Target, an ANTAR domain-containing protein from Streptomyces: MLSKNRGDGAGKEFSHALGSHASVERATGVLHAVHGMSPAAGFEVLREVAQHTGLTLHSVAESVMAWALGGPLPEMVDQELNAAVRRRMPGDGTQQPG
Starting antibody Fv, with heavy chain HC and light chain LC each numbered sequentially: VH: QVQLQESGPGLVAPSQSLSITCTVSGFSLTSYNVNWVRQPPGKGLEWLGMIELDGDTNYNSALKSRLSISKDNSKSQVFLKMNSLHTDDTARYYCARLGDTGMDYWGQGTTVTVSS VL: DIVLTQSPASLSASVGETVTITCRASGNISRFLAWYQQKQGKSPQLLVYYASNLADGVPSRFSGSGSGTQYSLKINSLQPDDFGSYYCQHLYNYPRTFGGGTKLEIK

Predicted structure:
């Protein structure tokens, strides 16, 4: 995620916790680039995947980032990610190949 | 401020059932999954199961026929039930939150002794 | 089920030494591995997540590494406060099994 609006509002324990949030922001950027999802929708996709796989949000985000760089998605993540994206993408033939 | 606290029976007879309540505060059970883990005296950690935000559960394969995890979101409580107790079920029982990075907050645990 | 084999089961070392604990998975867990520290009489505490990220407040003398089926926790310049047990856990699929643990004793 390249948006700075979420990072500037955080008063969290500076720098020490940023690793997991930065990964999530970058992963939503990937979903925006690949699927055209808004940052909010991309975040909800990542959260839904974490919920349905029982993985941490950070792990899901890192998996998406690794996939964007050419690596494989773990099967659980792949299945749940595809399902979550499909539920949010209209089935109207938008011509946005994944 | 995130806290989890287990409350259990202490001593239970073999063949009976165990019920433990995990009361949480500082976070919502609609936002985080909760795990149960036990530790027999002098031994390692054993994952028992997890309840997800929507109430779906997953269990340790060896124990799943005897385990049931449920929750009440409005009371901020997660429940562990284990049937048909053996003395080998003697352990300290923990609940732990699955946070954004891992199991980041744990209760103090409650000791359950299975003895006649 | 994925089995995690930790080694060594126990280890004695002196303050200032460097120790390495290993965790071998019976199948690929794609870095979905956490390390926990448990001091005697206390609850476990998250130490490392996603194989190599330190949890908040964990000193930089701890480091995790690995991929695939082979993972390690390294403690540089061992301190008295590092005494206790260490567990790896995978979060790749179900069940979310733990390794057998490593008891670290300070000489």
């Amino acid at each position: 995620m390249l948006s700075k609006n979420r990072g500037d509002g955080a008063g969290k324990e500076f720098s020490h916790a940023l690793g997991s949030h930065a990964s999530v922001e970058r992963a939503t950027g990937v979903l925006h680039a690949v699927h055209g999802m808004s940052p909010a929708a991309g975040f909800e996709v990542l959260r839904e995947v974490a919920q349905h796989t029982g993985l941490t949000l950070h792990s899901v985000a890192e998996s998406v980032m690794a996939w964007a760089l050419g690596g494989p998605l773990p099967e659980m993540v792949d299945q749940e990610l595809n399902a979550a994206v499909r539920r949010r993408m209209p089935g109207d033939g938008t011509q946005q190949p994944g | 401020q995130v806290q989890l606290q287990e409350s259990g029976p202490g001593l239970v007879a073999p063949s009976q059932s165990l019920s433990i309540t995990c009361t949480v505060s500082g976070f919502s059970l609609t936002s985080y999954n909760v795990n149960w883990v036990r530790q027999p005296p002098g031994k390692g950690l054993e994952w028992l199961g997890m309840i997800e935000l929507d109430g779906d559960t997953n269990y340790n394969s060896a124990l799943k026929s005897r385990l049931s995890i449920s929750k009440d979101n409005s009371k901020s409580q997660v429940f562990l039930k284990m049937n048909s107790l053996h003395t080998d079920d003697t352990a300290r029982y923990y609940c732990a939150r699955l946070g954004d990075t891992g199991m980041d907050y744990w209760g103090q645990g409650t000791t359950v002794t299975v003895s006649s | 089920d994925i089995v995690l084999t930790q080694s060594p089961a126990s280890l004695s070392a002196s303050v200032g030494e460097t120790v390495t604990i290993t965790c071998r998975a019976s199948g690929n867990i794609s870095r979905f591995l956490a390390w926990y520290q448990q001091k005697q009489g206390k609850s476990p505490q998250l130490l490392v997540y996603y194989a190599s990220n330190l949890a908040d407040g964990v000193p930089s003398r701890f480091s995790g590494s690995g991929s695939g089926t082979q993972y390690s926790l390294k403690i540089n310049s061992l301190q008295p406060d590092d005494f206790g047990s260490y567990y790896c856990q995978h979060l790749y699929n179900y069940p979310r099994t733990f390794g057998g643990g490593t008891k670290l004793e300070i000489k």

Nothing here was tested in the laboratory: the structures and every effect on binding are a model's predictions.

## HC Glu52 to Leu

Problem: HC Glu52, in CDR-H2, makes only light contact with the target's Gln51, His52, Thr53 and Gly54. What happens when this acid becomes a greasy leucine?

Solution: The edit is predicted to strengthen binding by a large margin, and the design becomes the running best. Leu52 still touches Gln51, His52 and Gly54 only lightly, while HC Leu98 now also packs against Gly54. Losing a charge that had no partner in the target probably helps, though such small contact changes don't account for the size of the effect.

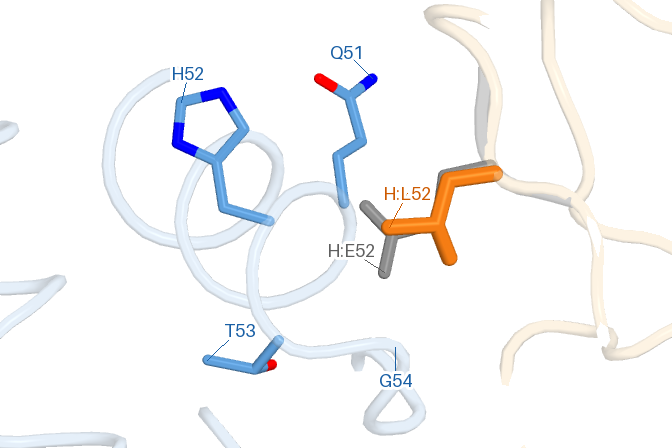
HC Glu52 to Leu beside target Gln51, His52, Thr53 and Gly54, with the old side chain gray, the new one orange and target residues blue. In every panel, a dashed line is a polar contact in that particular model; the text goes by what most predictions agree on, which may be fewer bonds.

## HC Leu98 to Phe

Problem: HC Leu98, in CDR-H3, packs against the target's Gly54 and Thr56. How does a larger, aromatic side chain fare in its place?

Solution: This design is a far poorer predicted binder, so the running best stands. Phe98 does pack on Gly54 and Thr56, and on Leu55 as well, but the whole pose shifts. HC Asp100 loses its backbone H-bond with His58, and LC Tyr50 no longer packs there. The likely reason is bulk: the ring seems to need more room than this spot offers.

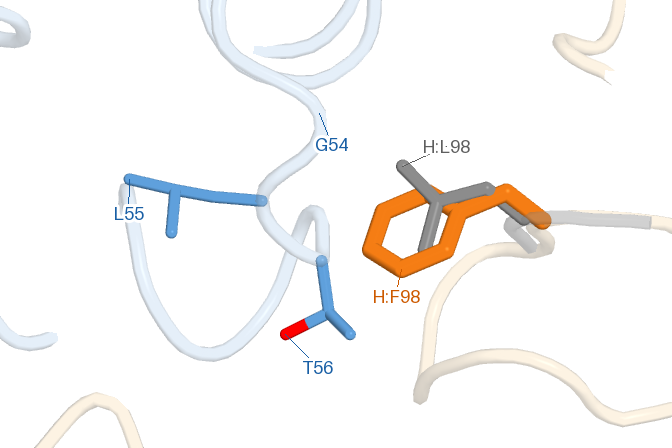
HC Leu98 to Phe beside target Gly54, Leu55 and Thr56, with the old binder laid onto the new pose.

## HC Asp100 to Ser

Problem: HC Asp100, in CDR-H3, forms H-bonds through its backbone with the backbones of the target's Leu57 and His58, and packs on Leu57. Can a small, uncharged serine stand in for it?

Solution: Binding is predicted to be much worse, and the edit is dropped. The model settles on no trustworthy placement, so no new contacts can be read. Serine has a backbone too, so the listed contacts alone don't explain the loss; the acid's charge or size may matter in a way they don't show.

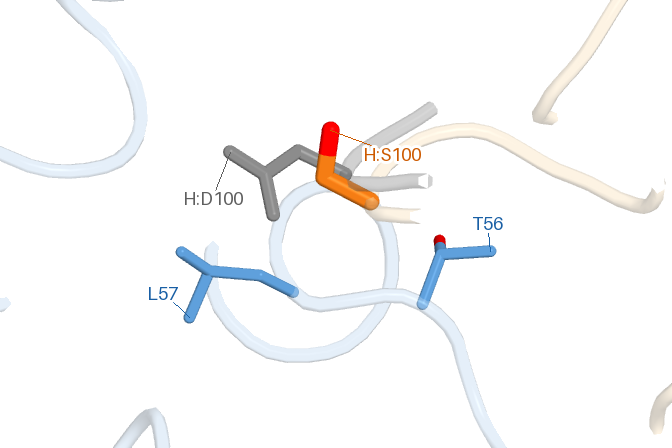
HC Asp100 to Ser beside target Thr56 and Leu57.

## HC Asp100 to Ala, HC Gly102 to Ser and LC Tyr49 to Lys

Problem: Three edits arrive together. HC Asp100 holds Leu57 and His58 as before, HC Gly102 in CDR-H3 lightly touches the target's Thr56, and LC Tyr49, a framework residue, packs on His58. What does the combination do?

Solution: It is predicted to weaken binding severely, leaving the running best unchanged. None of the three new residues can be placed with confidence. Lys49 swaps an aromatic ring for a positive charge near a histidine, which looks unfavorable, but the test can't divide the blame among the edits.

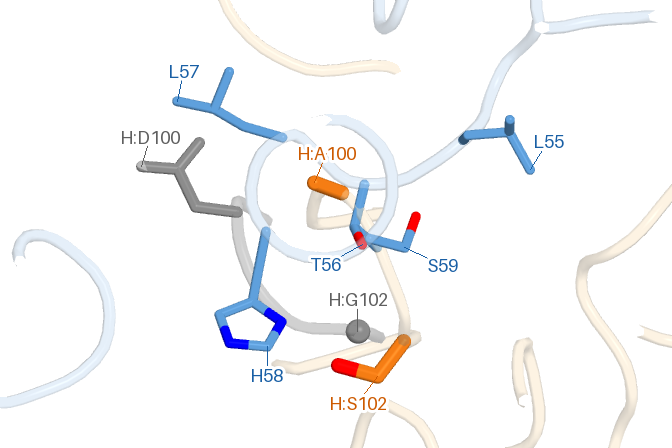
HC Asp100 to Ala and HC Gly102 to Ser beside target Leu55, Thr56, Leu57, His58 and Ser59, with the variant laid onto the earlier design's pose.

## LC Tyr49 to Asn

Problem: Here LC Tyr49 changes alone. Its side chain packs on the target's His58. Does a small polar asparagine serve as well?

Solution: By a wide margin, the edited design is a poorer predicted binder than the running best, which is kept. The predicted complex is too uncertain to show what Asn49 touches. The probable cause is the missing aromatic ring, since asparagine has far less surface to set against His58.

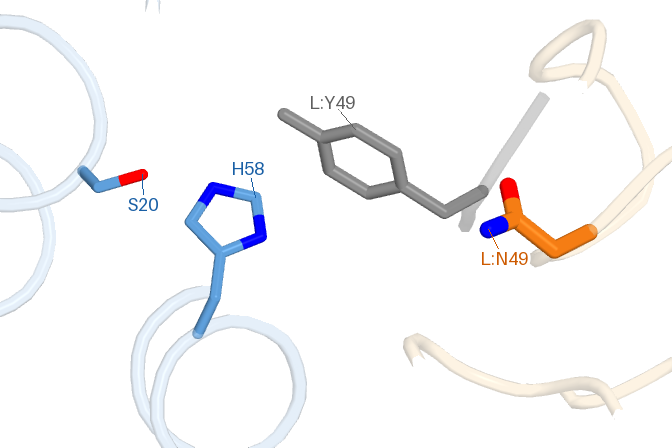
LC Tyr49 to Asn beside target Ser20 and His58.

## LC Tyr92 to Leu

Problem: In the running best, LC Tyr92 of CDR-L3 only brushes the target's Leu55, Pro74 and Met76. What does leucine do among these greasy neighbors?

Solution: The design is predicted to bind better and becomes the running best. Leu92 packs firmly on Pro74. An entirely nonpolar side chain plausibly suits this nonpolar patch more than tyrosine, with its polar hydroxyl.

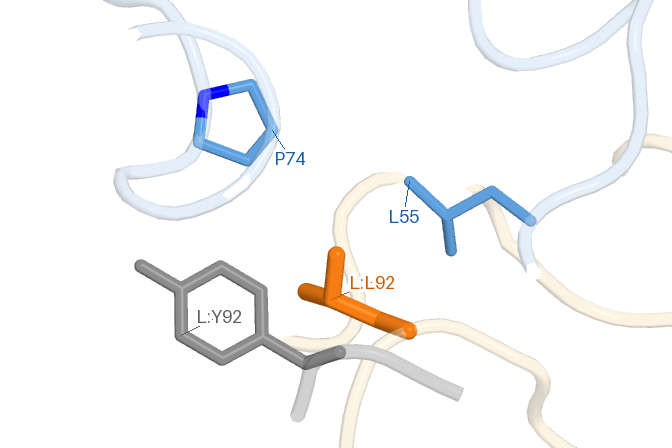
LC Tyr92 to Leu beside target Leu55 and Pro74.

## HC Asp100 to Glu, LC Tyr49 to Phe and LC Leu92 to Gly

Problem: These three edits keep the charge at HC 100 and the ring at LC 49, but strip the side chain from LC 92. The old residues hold Leu57 and His58, His58, and Pro74 in turn. How does the set perform?

Solution: Much worse, according to the prediction, so the running best remains. Glu100 keeps the backbone H-bonds and the packing on Leu57, and Phe49 still packs on His58. Gly92 merely grazes Met76. The lost packing on Pro74 is the clearest visible change and a reasonable suspect, but no single edit is isolated.

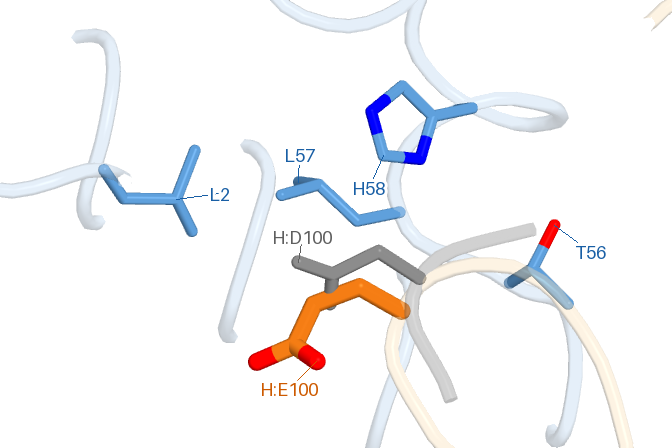
HC Asp100 to Glu beside target Leu2, Thr56, Leu57 and His58.

## HC Leu53 to Met, LC Tyr49 to Asn and LC Asp56 to Gly

Problem: HC Leu53, in CDR-H2, packs on the target's Gln51; LC Tyr49 packs on His58; LC Asp56, in CDR-L2, lightly touches His16. What follows when all three change?

Solution: Binding is predicted to weaken greatly, and the running best carries on. No reliable pose emerges, so the new contacts are unknown. Tyr49 to Asn was already very harmful alone, which may be enough to explain this result. The other two edits can't be judged from it.

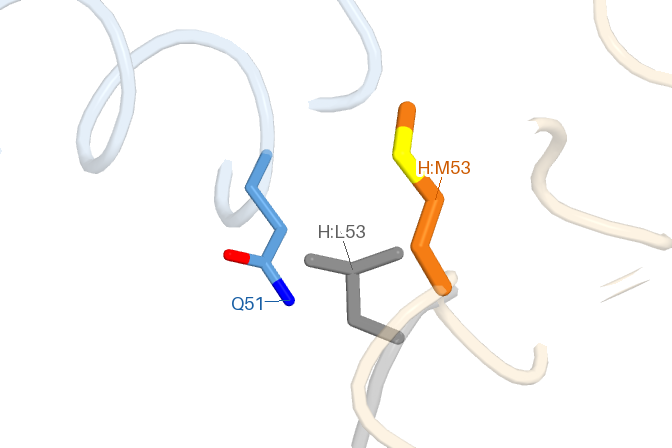
HC Leu53 to Met beside target Gln51.

## HC Leu52 to Thr, HC Leu98 to Asp and LC Leu92 to Tyr

Problem: Three leucines are replaced by more polar residues. HC Leu52 lightly touches the target's Gln51, His52 and Gly54, HC Leu98 packs on Gly54 and Thr56, and LC Leu92 packs on Pro74. Can the interface do without them?

Solution: The combined design is a far poorer predicted binder and isn't kept. The model offers no dependable position for any of the new side chains. Less greasy surface, plus a new charge at HC 98, probably works against binding, though the share of each edit is unknown.

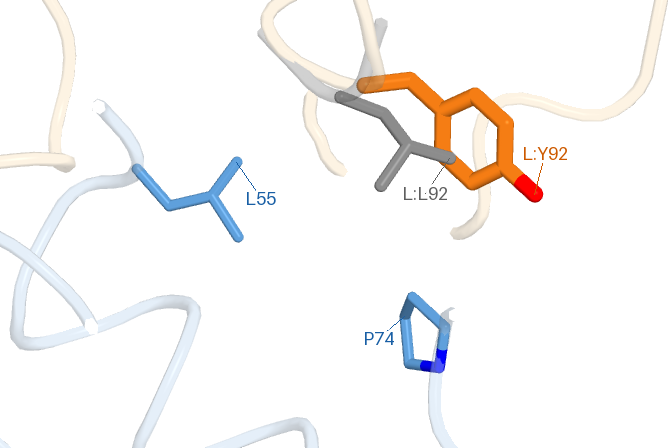
LC Leu92 to Tyr beside target Leu55 and Pro74, with the variant laid onto the earlier design's pose.

## LC Phe32 to Tyr

Problem: LC Phe32, in CDR-L1, packs on the target's Leu55, Ser59 and Pro74. Tyrosine keeps the ring and adds a hydroxyl. Does that change matter?

Solution: Predicted binding is about the same, and the running best is retained. Tyr32 keeps all the packing and gains H-bonds to the backbone of Ser59 and to Ser63. The new bonds may be offset by the cost of taking a polar hydroxyl out of water.

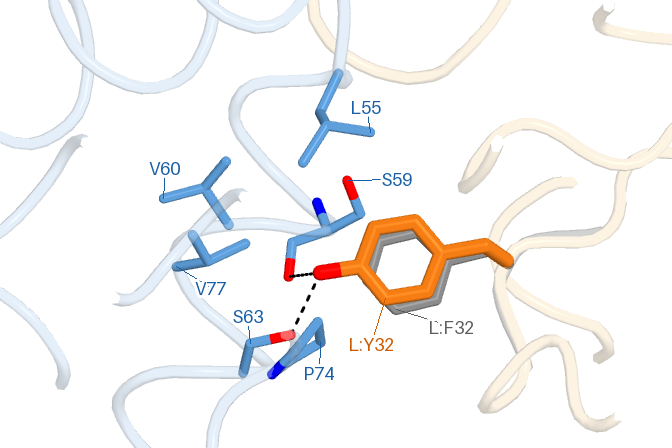
LC Phe32 to Tyr beside target Leu55, Ser59, Val60, Ser63, Pro74 and Val77.

## HC Asn33 to Gln

Problem: HC Asn33, in CDR-H1, lightly touches the target's Ala50, Gln51 and Gly54. Glutamine has the same polar group on a longer side chain. What does the extra length bring?

Solution: No real change is predicted, so the running best stays in place. Gln33 gains an H-bond to the backbone of Gln51, but HC Met50 gives up its packing on Gly54. One gain and one loss nearby may simply balance.

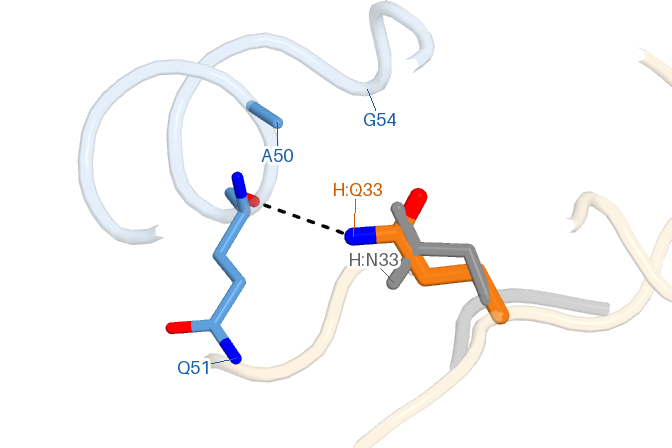
HC Asn33 to Gln beside target Ala50, Gln51 and Gly54, with the old binder laid onto the new pose.

## HC Asn58 to Tyr, LC Phe32 to Tyr and LC Asn53 to Asp

Problem: HC Asn58, in CDR-H2, has no steady contact with the target. LC Phe32 packs on Leu55, Ser59 and Pro74, and LC Asn53, in CDR-L2, lightly touches His58. What do the three edits do together?

Solution: The trio is predicted to strengthen binding, and this design is the new running best. Tyr58 still has no steady contact. Tyr32 keeps its packing and again H-bonds to Ser63 and the backbone of Ser59. Asp53 H-bonds to His58, but its negative charge lies close to that of Glu62. Elsewhere HC Leu52 now packs on Gly54 and LC Leu92 on Leu55, while HC Leu98 leaves Gly54. The added polar contacts may help, but credit can't be assigned to one edit.

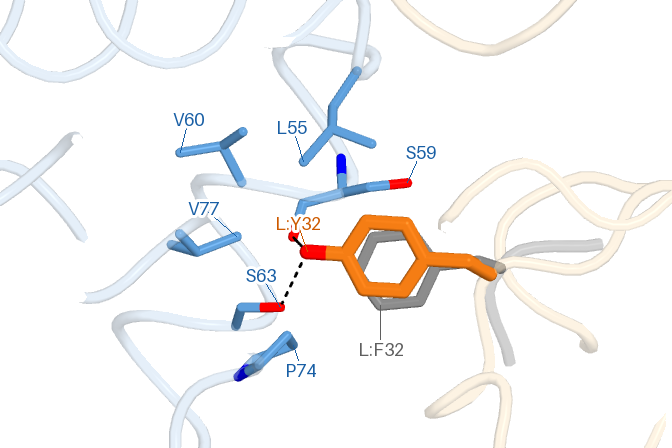
LC Phe32 to Tyr beside target Leu55, Ser59, Val60, Ser63, Pro74 and Val77.

## HC Thr101 to Leu

Problem: HC Thr101, in CDR-H3, lightly touches the target's Ser20, Thr56 and His58. Is a larger, greasier residue useful here?

Solution: The edit is predicted to weaken binding, and it is set aside. Leu101 packs on His58, yet the pose shifts. Its extra bulk probably disturbs the fit by more than the new packing returns.

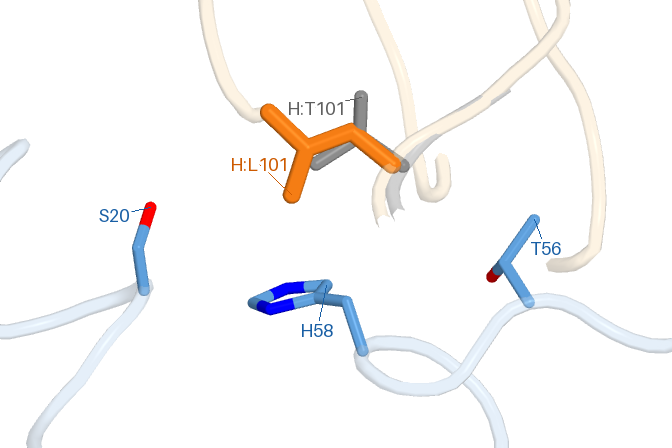
HC Thr101 to Leu beside target Ser20, Thr56 and His58, with the old binder laid onto the new pose.

## LC Tyr94 to Asn

Problem: The side chain of LC Tyr94, in CDR-L3, H-bonds to the backbone of the target's Thr53. Can the shorter asparagine do the same job?

Solution: This is a poorer predicted binder than the running best, which holds. Asn94 has no steady contact with the target, probably because it is too short. HC Leu98 regains Gly54, but HC Leu52 loses its packing there and LC Leu92 loses Leu55.

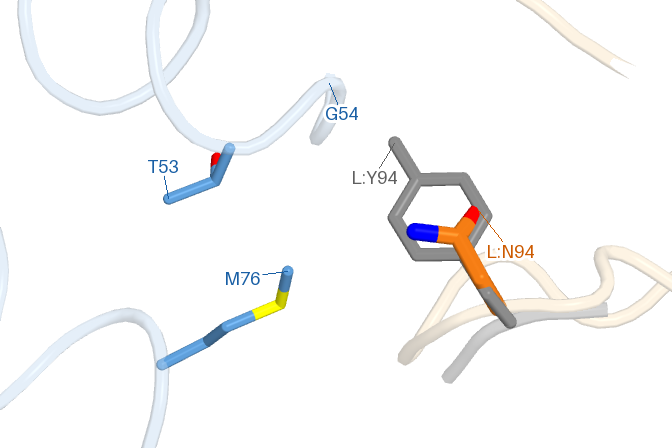
LC Tyr94 to Asn beside target Thr53, Gly54 and Met76.

## LC Tyr32 to Phe

Problem: LC Tyr32 now packs on the target's Leu55, Ser59 and Pro74 and H-bonds to Ser63 and the backbone of Ser59. What is its hydroxyl worth in the present design?

Solution: Without it, binding is predicted to be worse, so Tyr32 stays. Phe32 keeps the ring's packing but loses both H-bonds, and LC Leu92 no longer packs on Leu55. The lost H-bonds are the likely cause. Adding the same hydroxyl earlier made little difference, so its value seems to depend on the surrounding edits.

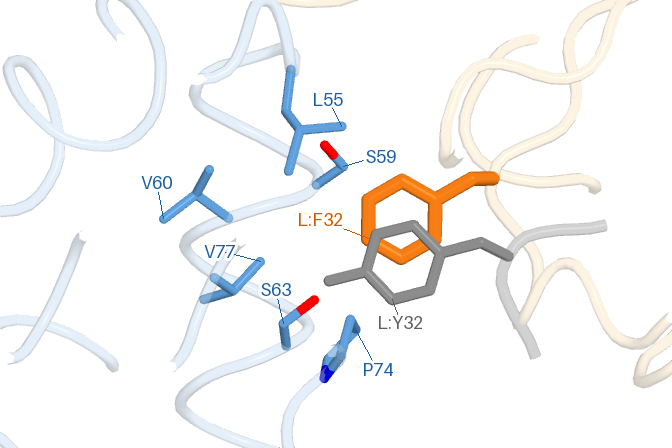
LC Tyr32 to Phe beside target Leu55, Ser59, Val60, Ser63, Pro74 and Val77.

## LC Ser30 to Pro

Problem: LC Ser30, in CDR-L1, lightly touches the target's Pro74. What happens when proline replaces it?

Solution: The design is predicted to bind worse and is not carried forward. Pro30 touches Pro74 as lightly as serine did, but LC Leu92 loses its packing on Leu55. That lost contact may contribute; the contacts don't show how the edit causes it.

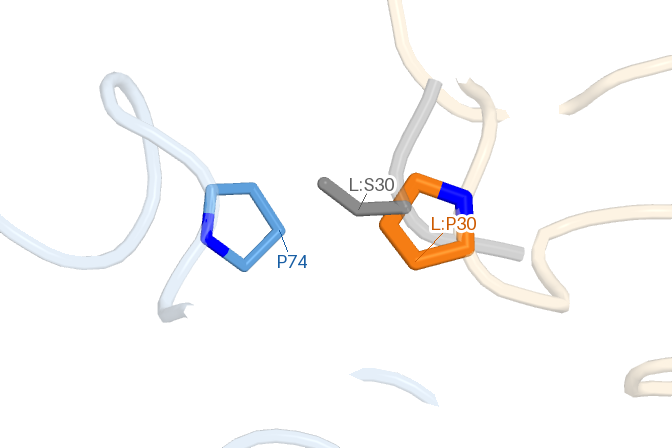
LC Ser30 to Pro beside target Pro74.

## HC Asp100 to Trp

Problem: HC Asp100 still forms backbone H-bonds with the target's Leu57 and His58 and packs on Leu57. Could a large aromatic residue take over?

Solution: Predicted binding falls sharply, and the running best is unchanged. Where Trp100 would sit remains unclear, as the model has no confidence in the complex. Tryptophan is much bulkier than aspartate and lacks its charge, and either difference could be at fault.

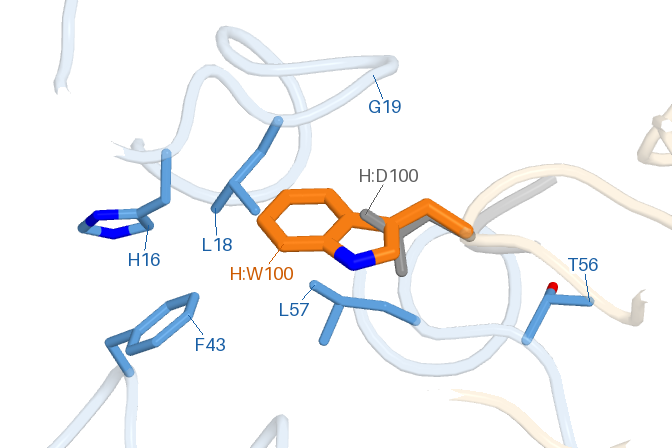
HC Asp100 to Trp beside target His16, Leu18, Gly19, Phe43, Thr56 and Leu57, with the variant laid onto the earlier design's pose.

## The best design and what the target wants

The best design overall carries HC Glu52 to Leu and Asn58 to Tyr, with LC Tyr92 to Leu, Phe32 to Tyr and Asn53 to Asp. It is predicted to bind far better than the starting antibody.

Final sequence: VH: QVQLQESGPGLVAPSQSLSITCTVSGFSLTSYNVNWVRQPPGKGLEWLGMILLDGDTYYNSALKSRLSISKDNSKSQVFLKMNSLHTDDTARYYCARLGDTGMDYWGQGTTVTVSS VL: DIVLTQSPASLSASVGETVTITCRASGNISRYLAWYQQKQGKSPQLLVYYASDLADGVPSRFSGSGSGTQYSLKINSLQPDDFGSYYCQHLLNYPRTFGGGTKLEIK

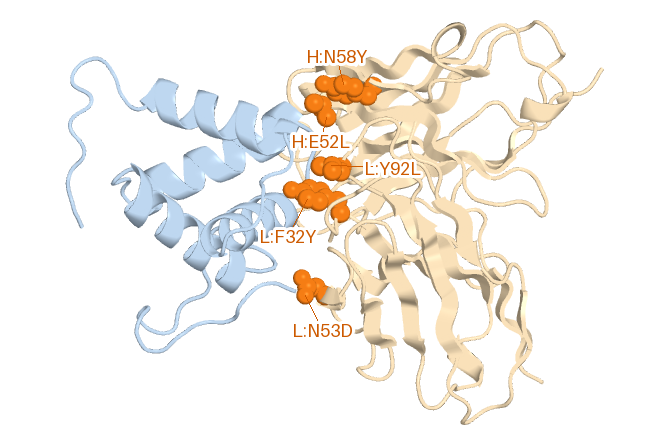
The whole final complex, with the target pale blue, the binder pale orange and the side chains that differ from the start as orange spheres.

Around the target's Gly54 and Thr56, the predictions favor medium-sized, greasy side chains. Leucine at HC 52 is far better than glutamate, and leucine at HC 98 far better than phenylalanine. Polar replacements at both were tried only in a failing group.

HC Asp100 is best left alone. Serine and tryptophan each fail badly there, and alanine and glutamate appear only in failing combinations. Its backbone meets Leu57 and His58, but why the side chain matters is unresolved. Bulk at neighboring HC Thr101 is also disfavored.

On the light chain, position 49 needs an aromatic ring against His58. Asparagine fails there; phenylalanine keeps the contact, but was never tested alone. Position 92 favors leucine, beside Pro74 and Leu55. Position 94 wants a tyrosine able to reach the backbone of Thr53. Position 32 needs a ring, and in the final design the tyrosine hydroxyl helps too, by bonding around Ser59 and Ser63.

Asp53 on the light chain gains His58 but sits near the acidic Glu62, and its own contribution was never separated. The predictions therefore advise against unpartnered charge, oversized side chains in CDR-H3, and small or polar substitutes where a ring or leucine does the packing. They also warn that an extra contact is no guarantee: several edits gained one without improving predicted binding.